How does a small protein grip a helical surface whose exposed methionine, valine, isoleucine and phenylalanine side chains are edged with charges? It must cover the oily patch while accommodating the polar rim. That is the problem posed by this target, a protein containing a blue-light-sensing, FAD-binding BLUF domain from Rhodospirillales.

Target sequence: MLRCIGYVSDMVNIDNAKNDIANIIASAAAFNDKNNITGIMAYYDGCVLQIIEGESHVIGELYERIGKDSRHRDLVRIYDAEIERRSFDGWKMALVNIDDMPKEVRSSCINFMKNNLSNSPSRDDQYDEIKALIHGFSMNLVIDKFFSNQI

Starting 70-residue minibinder: MAKIEMEPGKIVITYGDKSVILNFDENNKITKESRDDFIDFLHDIFDDITPDEFYDFEKELEKKIKKQSQ

Computed backbone of the complex, before any changes:
Amino acid sequence: MLRCIGYVSDMVNIDNAKNDIANIIASAAAFNDKNNITGIMAYYDGCVLQIIEGESHVIGELYERIGKDSRHRDLVRIYDAEIERRSFDGWKMALVNIDDMPKEVRSSCINFMKNNLSNSPSRDDQYDEIKALIHGFSMNLVIDKFFSNQI
Amino acid sequence: MAKIEMEPGKIVITYGDKSVILNFDENNKITKESRDDFIDFLHDIFDDITPDEFYDFEKELEKKIKKQSQ
């Protein structure tokens, strides 16, 4: 059974965030490759949003380990659902550029990362918004796939 | 449904009333100008194309790009 968990967190050392993000991506990609996990990371102003996909048991264990990582804090799970297929197949851990996304999708992503959900509707409406975000991320990755890898 | 047509030196993509052209240079690589046009196209269809349609579109486009580069 495939499962998707989405979560947001804050980087502990904002001044070193570029190096920490690169190291997190490299470590996550290696671990995810061994464990058949796919996912993406978005970064904005010291905040991180991640979405991970894989076998339900494996995803649950990974999320527990992520909660113990000292490089970030204030971890909040914003999405946890069974899925029929992967949205990020072939991406062990991609860093998405949210500036390339539709304006509404970019704004939604920033709102989740900044915890600006104060006027948020029900949990079902949050999940629908995150599904739209996942759709936007998958479209963004197609750009990288075809324009970065054509050589 | 998105439609993808191959022509000499280019790929023409259509979804509804929206379209984009991916041009290939003399090295059989997609031009950088086409990248910006493609991003605009994706933004234009975002609200209308479903995830299932987009999945099929991506797989078909990958095949066409490989064939054009051969």

All structures and gains or losses in binding are computed predictions, unconfirmed by measurement. Mutations are always in the binder, and residues numbered above 70 are the target's. Each step modifies the template, the best design so far. Mutations come in pairs, so individual explanations are inferences.

What does H43->I + D52->W do? In the first helix, H43 hydrogen-bonds to the D100 backbone and touches M101 and P102. In the second, D52 forms a salt bridge with R85.

Result: The variant is inferior by the score. I43 makes no lasting contact, and W52 merely rests against R85. Hydrophobic bulk seems a poor exchange for two polar links.

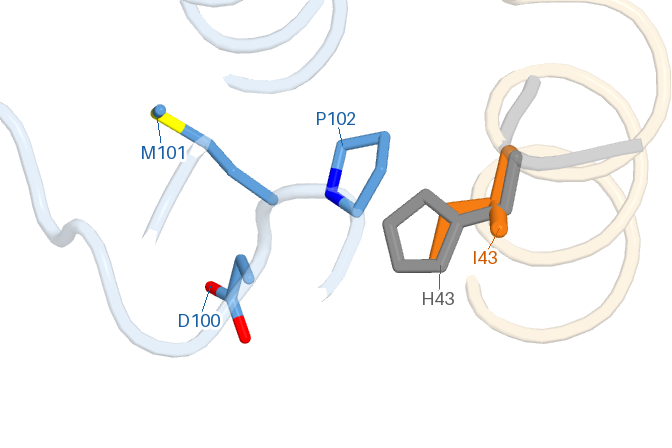
H43->I near target D100, M101 and P102, with the old side chain gray, the new one orange and target residues blue. Throughout, dashed lines are the polar contacts of just the one model drawn; the text follows the consensus of the predictions, so the two can differ.

How does P51->K + L61->Y fare? Both sit in the second helix, P51 against H135 and L61 against F146.

Result: Far inferior by the score, it yields no reliable binding pose. With no contacts to interpret, the cause stays open.

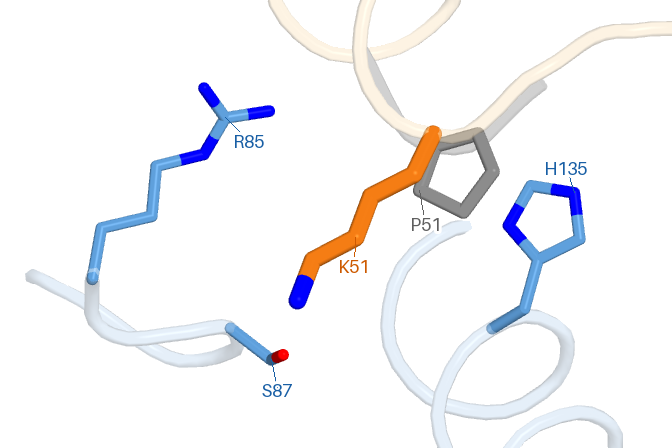
P51->K laid onto the template's pose, with target R85, S87 and H135.

What follows from R35->D + F46->I? In the first helix, R35 pairs with D100 and touches I143 and F147, while F46 nestles among P102, V105, H135, G136 and M139.

Result: This too is far inferior by the score, with no dependable pose. Aspartate may repel D100, and isoleucine may underfill the ring's space.

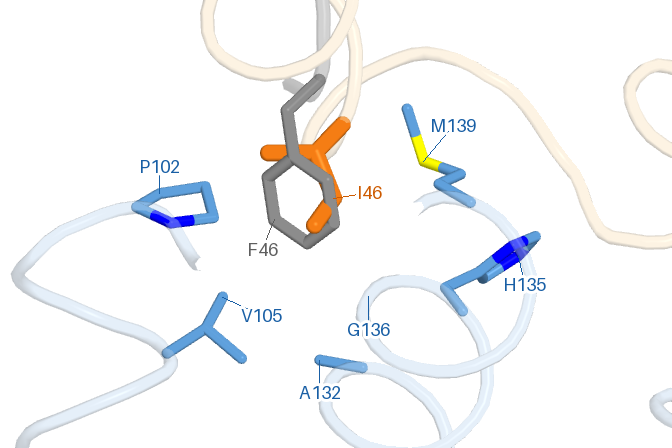
F46->I among target P102, V105, A132, H135, G136 and M139.

What about I49->V + F54->Y? The backbone of loop residue I49 hydrogen-bonds to H135, and F54, in the second helix, covers H135, M139 and V142.

Result: The score rates it far inferior. Both positions keep their partners, and V49 adds M139, so contacts do not explain the drop. Tyrosine's hydroxyl may be awkward to bury.

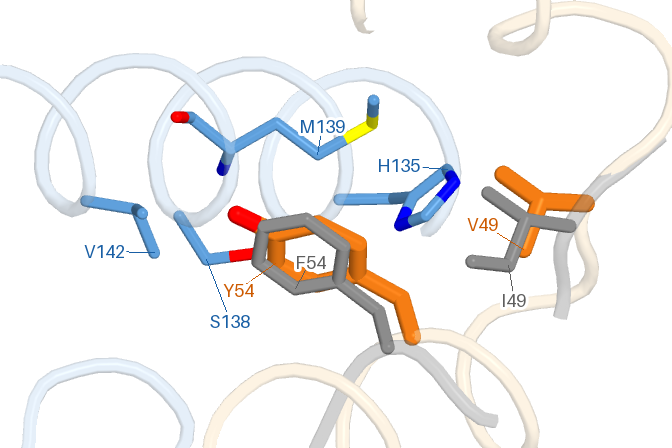
F54->Y and I49->V beside target H135, S138, M139 and V142.

How does Y55->R + E58->I compare? In the second helix, Y55 leans on R85, while E58 touches V142 and F146 and pairs with K145.

Result: It is inferior by the score. R55 sets positive charge beside R85, and I58 keeps the packing without the salt bridge, both plausibly costly. F38 also loses V142 and I143.

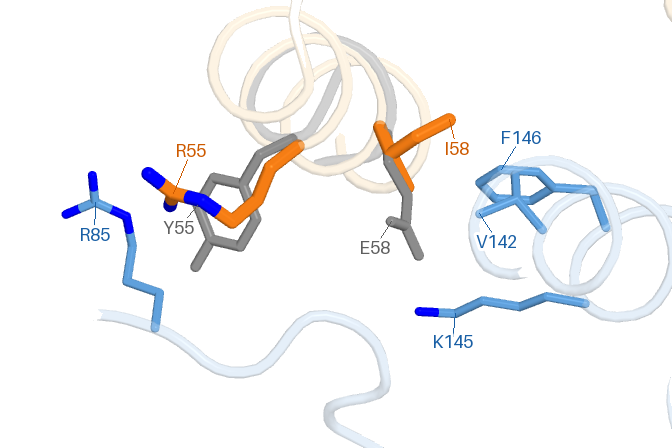
E58->I and Y55->R with target R85, V142, K145 and F146.

What comes of L22->Y + D52->E? L22, on the third strand, grazes F147, and D52 pairs with R85.

Result: By the score, the pair is far inferior. Y22 still only grazes F147, and E52 scarcely meets R85. The salt bridge may depend on length as well as charge.

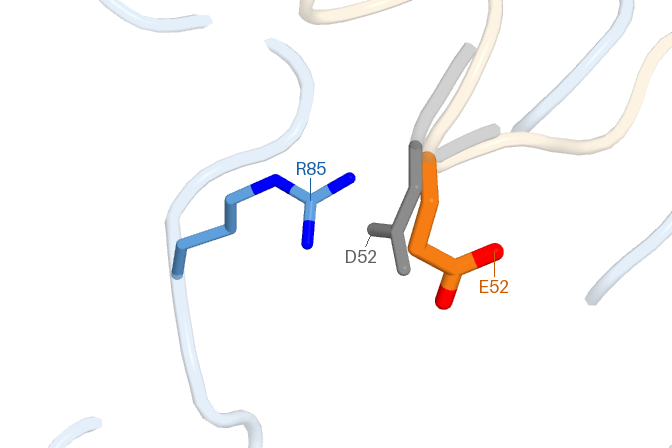
D52->E beside target R85.

Where does K29->R + L61->Q lead? Loop residue K29 touches I151, and L61 rests on F146.

Result: The variant is far inferior by the score and has no trustworthy pose. Polar glutamine may cover F146 poorly, though no contacts confirm this.

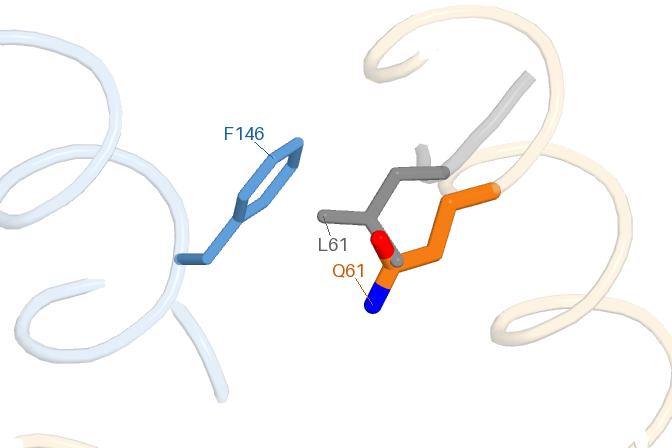
L61->Q laid onto the template's pose, near target F146.

What happens with I39->K + T50->S? I39, in the first helix, lies against I143, and loop residue T50 brushes H135.

Result: Superior by the score, this becomes the template. K39 keeps I143 and forms a salt bridge with D100, while S50 still just brushes H135. R35 gains a bridge to D144, and F46 reaches E104. Lysine's oily stem and charged tip seem suited to this border between patch and rim.

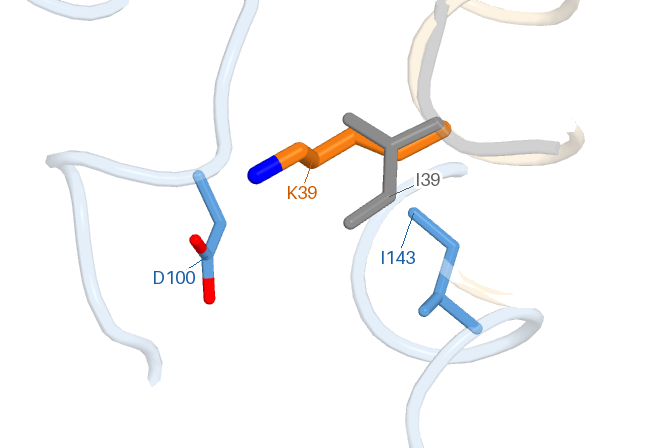
I39->K with target D100 and I143.

What is the effect of F46->M + E58->R? F46 occupies its pocket between P102 and M139, and E58 touches V142 and pairs with K145.

Result: It is far inferior by the score. M46 retains P102, V105 and M139 but meets H135 only through a backbone hydrogen bond. R58 reaches W91 and the D89 backbone, yet lies near like-charged K145. H43 loses its hydrogen bond. The new contacts apparently cannot repay these costs.

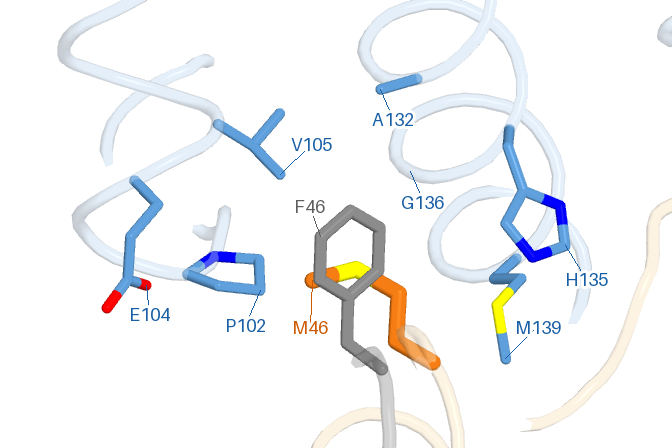
F46->M among target P102, E104, V105, A132, H135, G136 and M139.

How does I45->V + F46->L turn out? I45, in the first helix, skims M139, while F46 touches six target residues.

Result: The score finds it inferior. V45 still skims M139, but L46 holds only P102 and M139, suggesting that hydrophobicity cannot replace the ring's breadth.

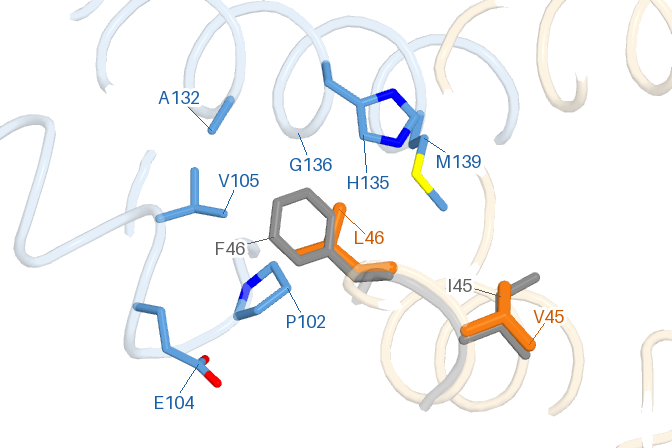
F46->L and I45->V, with target residues including P102, H135 and M139.

What does L42->W + E62->F bring? L42, in the first helix, sits on M139 and I143. E62, in the second, pairs with K145 and touches F146.

Result: This variant is far inferior by the score, and its pose is uncertain. Tryptophan may crowd the interface, and phenylalanine cannot form the salt bridge.

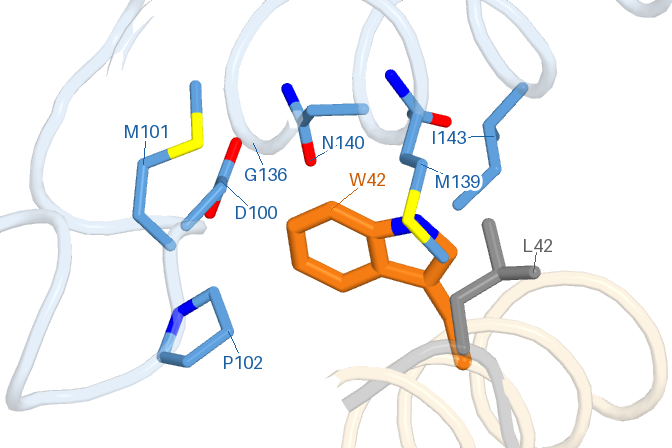
L42->W with target residues including M139, N140 and I143.

What about K29->Y + I30->L? In this loop, K29 now has no stable partner, and I30 touches F147.

Result: The pair is superior by the score and is carried forward. Y29 meets N149, while L30 covers both F146 and F147 and makes a backbone hydrogen bond to Q150. Leucine's shape may fit these rings better.

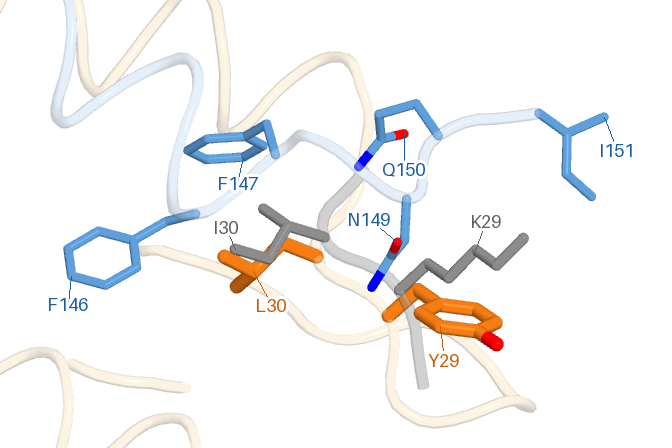
I30->L and K29->Y near target F146, F147, N149, Q150 and I151.

How does F46->Q + E58->M perform? F46 spans its pocket, and E58 touches V142 and F146 while pairing with K145.

Result: By the score it is far inferior, and the binder shifts. Q46 keeps only M139, M58 packs without a salt bridge, and L30 leaves F147. Two anchors probably loosen together.

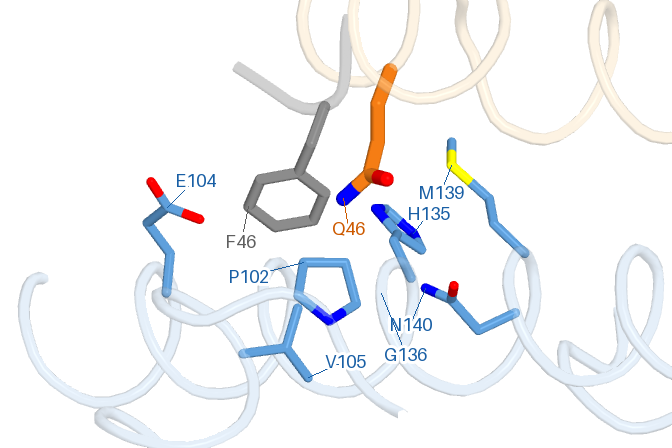
F46->Q with target residues including P102, H135 and M139.

What follows from F46->D + L61->M? F46 lies in its largely nonpolar pocket, and L61 sits on F146.

Result: The design is far inferior by the score. M61 keeps F146, and D46 hydrogen-bonds to H135 but packs against M139 alone. K39 and H43 lose their polar links to D100. A small charged group likely fills this pocket badly.

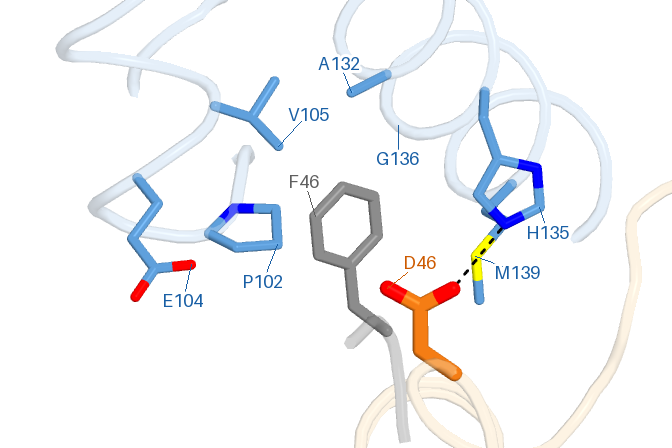
F46->D with target residues including E104, H135 and M139.

How does K39->N + F46->E compare? K39 pairs with D100 and touches I143, while F46 reaches from P102 to M139.

Result: It proves far inferior by the score. N39 retains only I143, E46 only M139, and H43 loses its hydrogen bond. Lost packing and lost charge pairing could both contribute.

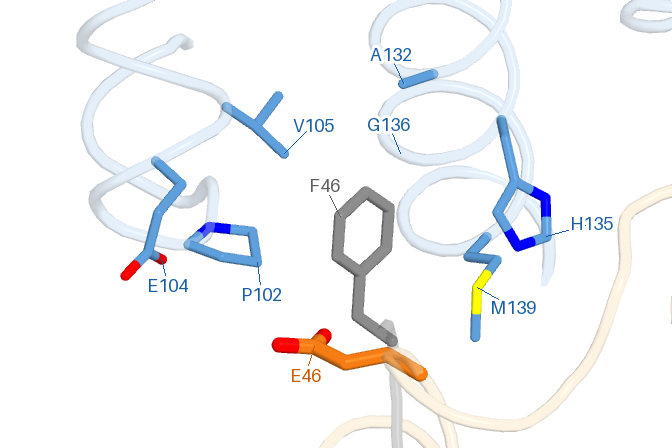
F46->E with target residues including P102, E104 and M139.

What does Y29->K + F54->L do? Y29 touches N149, and F54 covers H135, M139 and V142.

Result: Superior by the score, it takes over as the template. The restored K29 has no lasting contact, so the tyrosine appears dispensable. L54 keeps all three partners and adds S138, and E58 now also packs against K145. Leucine may settle more snugly on the target helix than a ring does.

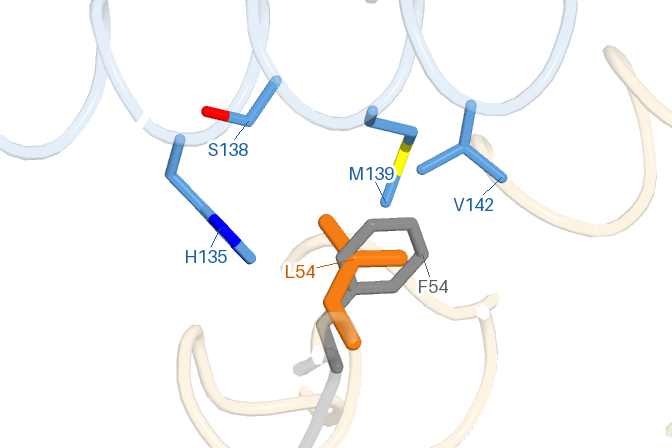
F54->L against target H135, S138, M139 and V142.

What comes of K39->R + L61->F? K39 engages D100 and I143, and L61 touches F146.

Result: The score rates it far inferior. The binder moves, R39 has no stable partner, F61 meets F147 instead, and I65 loses F146. Larger side chains may upset the fit despite similar chemistry.

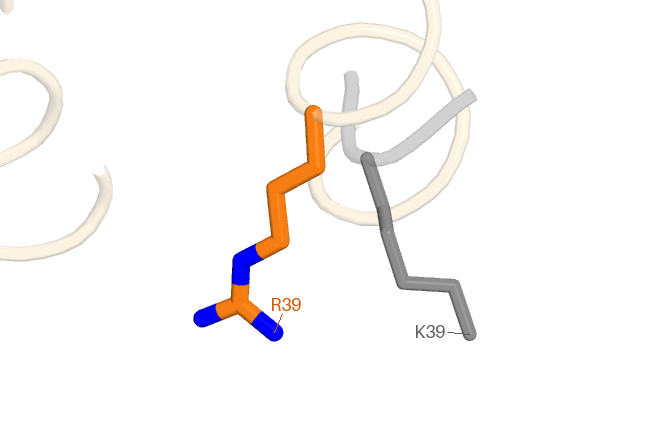
K39->R with the old binder laid onto the new pose, and no target residue near enough to draw.

How does D52->S + L54->V fare? D52 pairs with R85, and L54 touches H135, S138, M139 and V142.

Result: It is far inferior by the score. S52 hardly reaches R85, and V54 keeps only M139. Both are probably too short, and serine also lacks the charge.

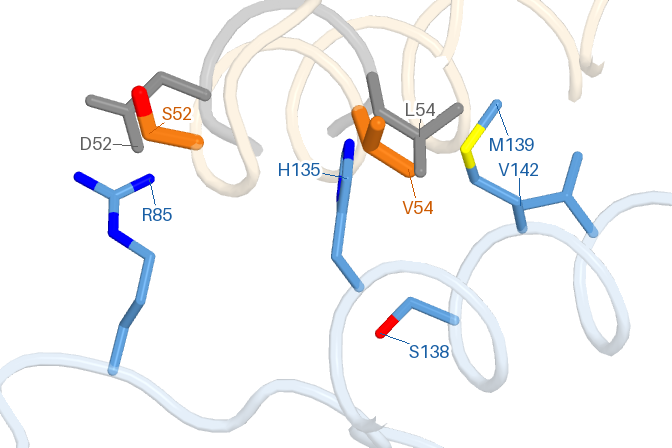
L54->V and D52->S with target R85, H135, S138, M139 and V142.

What happens with L22->F + H43->L? L22 has no consistent contact, while H43 hydrogen-bonds to D100 and touches M101 and P102.

Result: The variant is inferior by the score. F22 gains F147, but L43 keeps only P102. Like isoleucine earlier, leucine cannot supply histidine's hydrogen bond, which may outweigh the added packing.

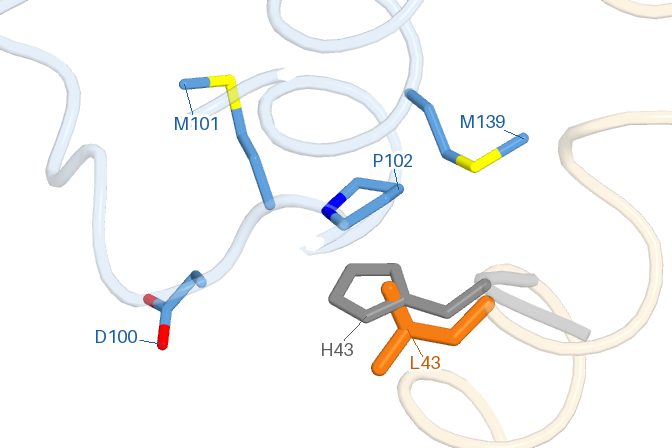
H43->L near target D100, M101, P102 and M139.

The best design carries I30->L + I39->K + T50->S + F54->L. It is far superior to the start by the score, and its interface is predicted with confidence.

Final sequence: MAKIEMEPGKIVITYGDKSVILNFDENNKLTKESRDDFKDFLHDIFDDISPDELYDFEKELEKKIKKQSQ

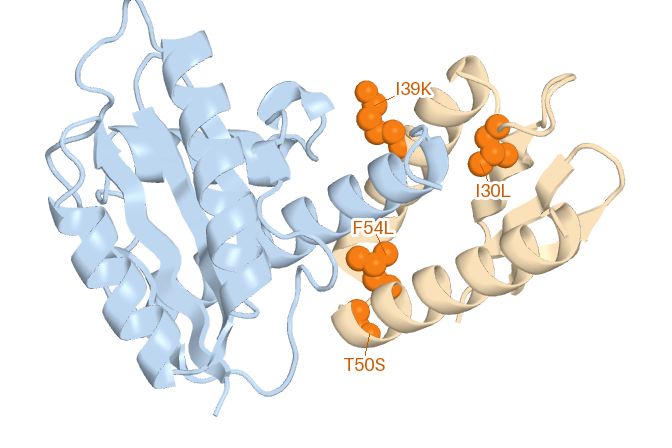
The final complex, with the target pale blue, the binder pale orange and side chains that differ from the start as orange spheres.

The predictions favor a closely fitted hydrophobic center. Binder F46 fills the pocket between P102 and M139, and all six replacements appear in inferior designs, though never alone. F38 and L42 cover the patch around I143, while L30, L61 and I65 cover F146 and F147. Position 54 appears to suit leucine over phenylalanine, tyrosine or valine.

At the rim, the predictions favor matched polar partners: K39 and H43 for D100, R35 for D144, D52 for R85, and E58 and E62 for K145. They disfavor smaller or polar residues at 46, added bulk at 42 or 61, positive charge at 55 or 58, and trading the rim's polar links for hydrophobic contact.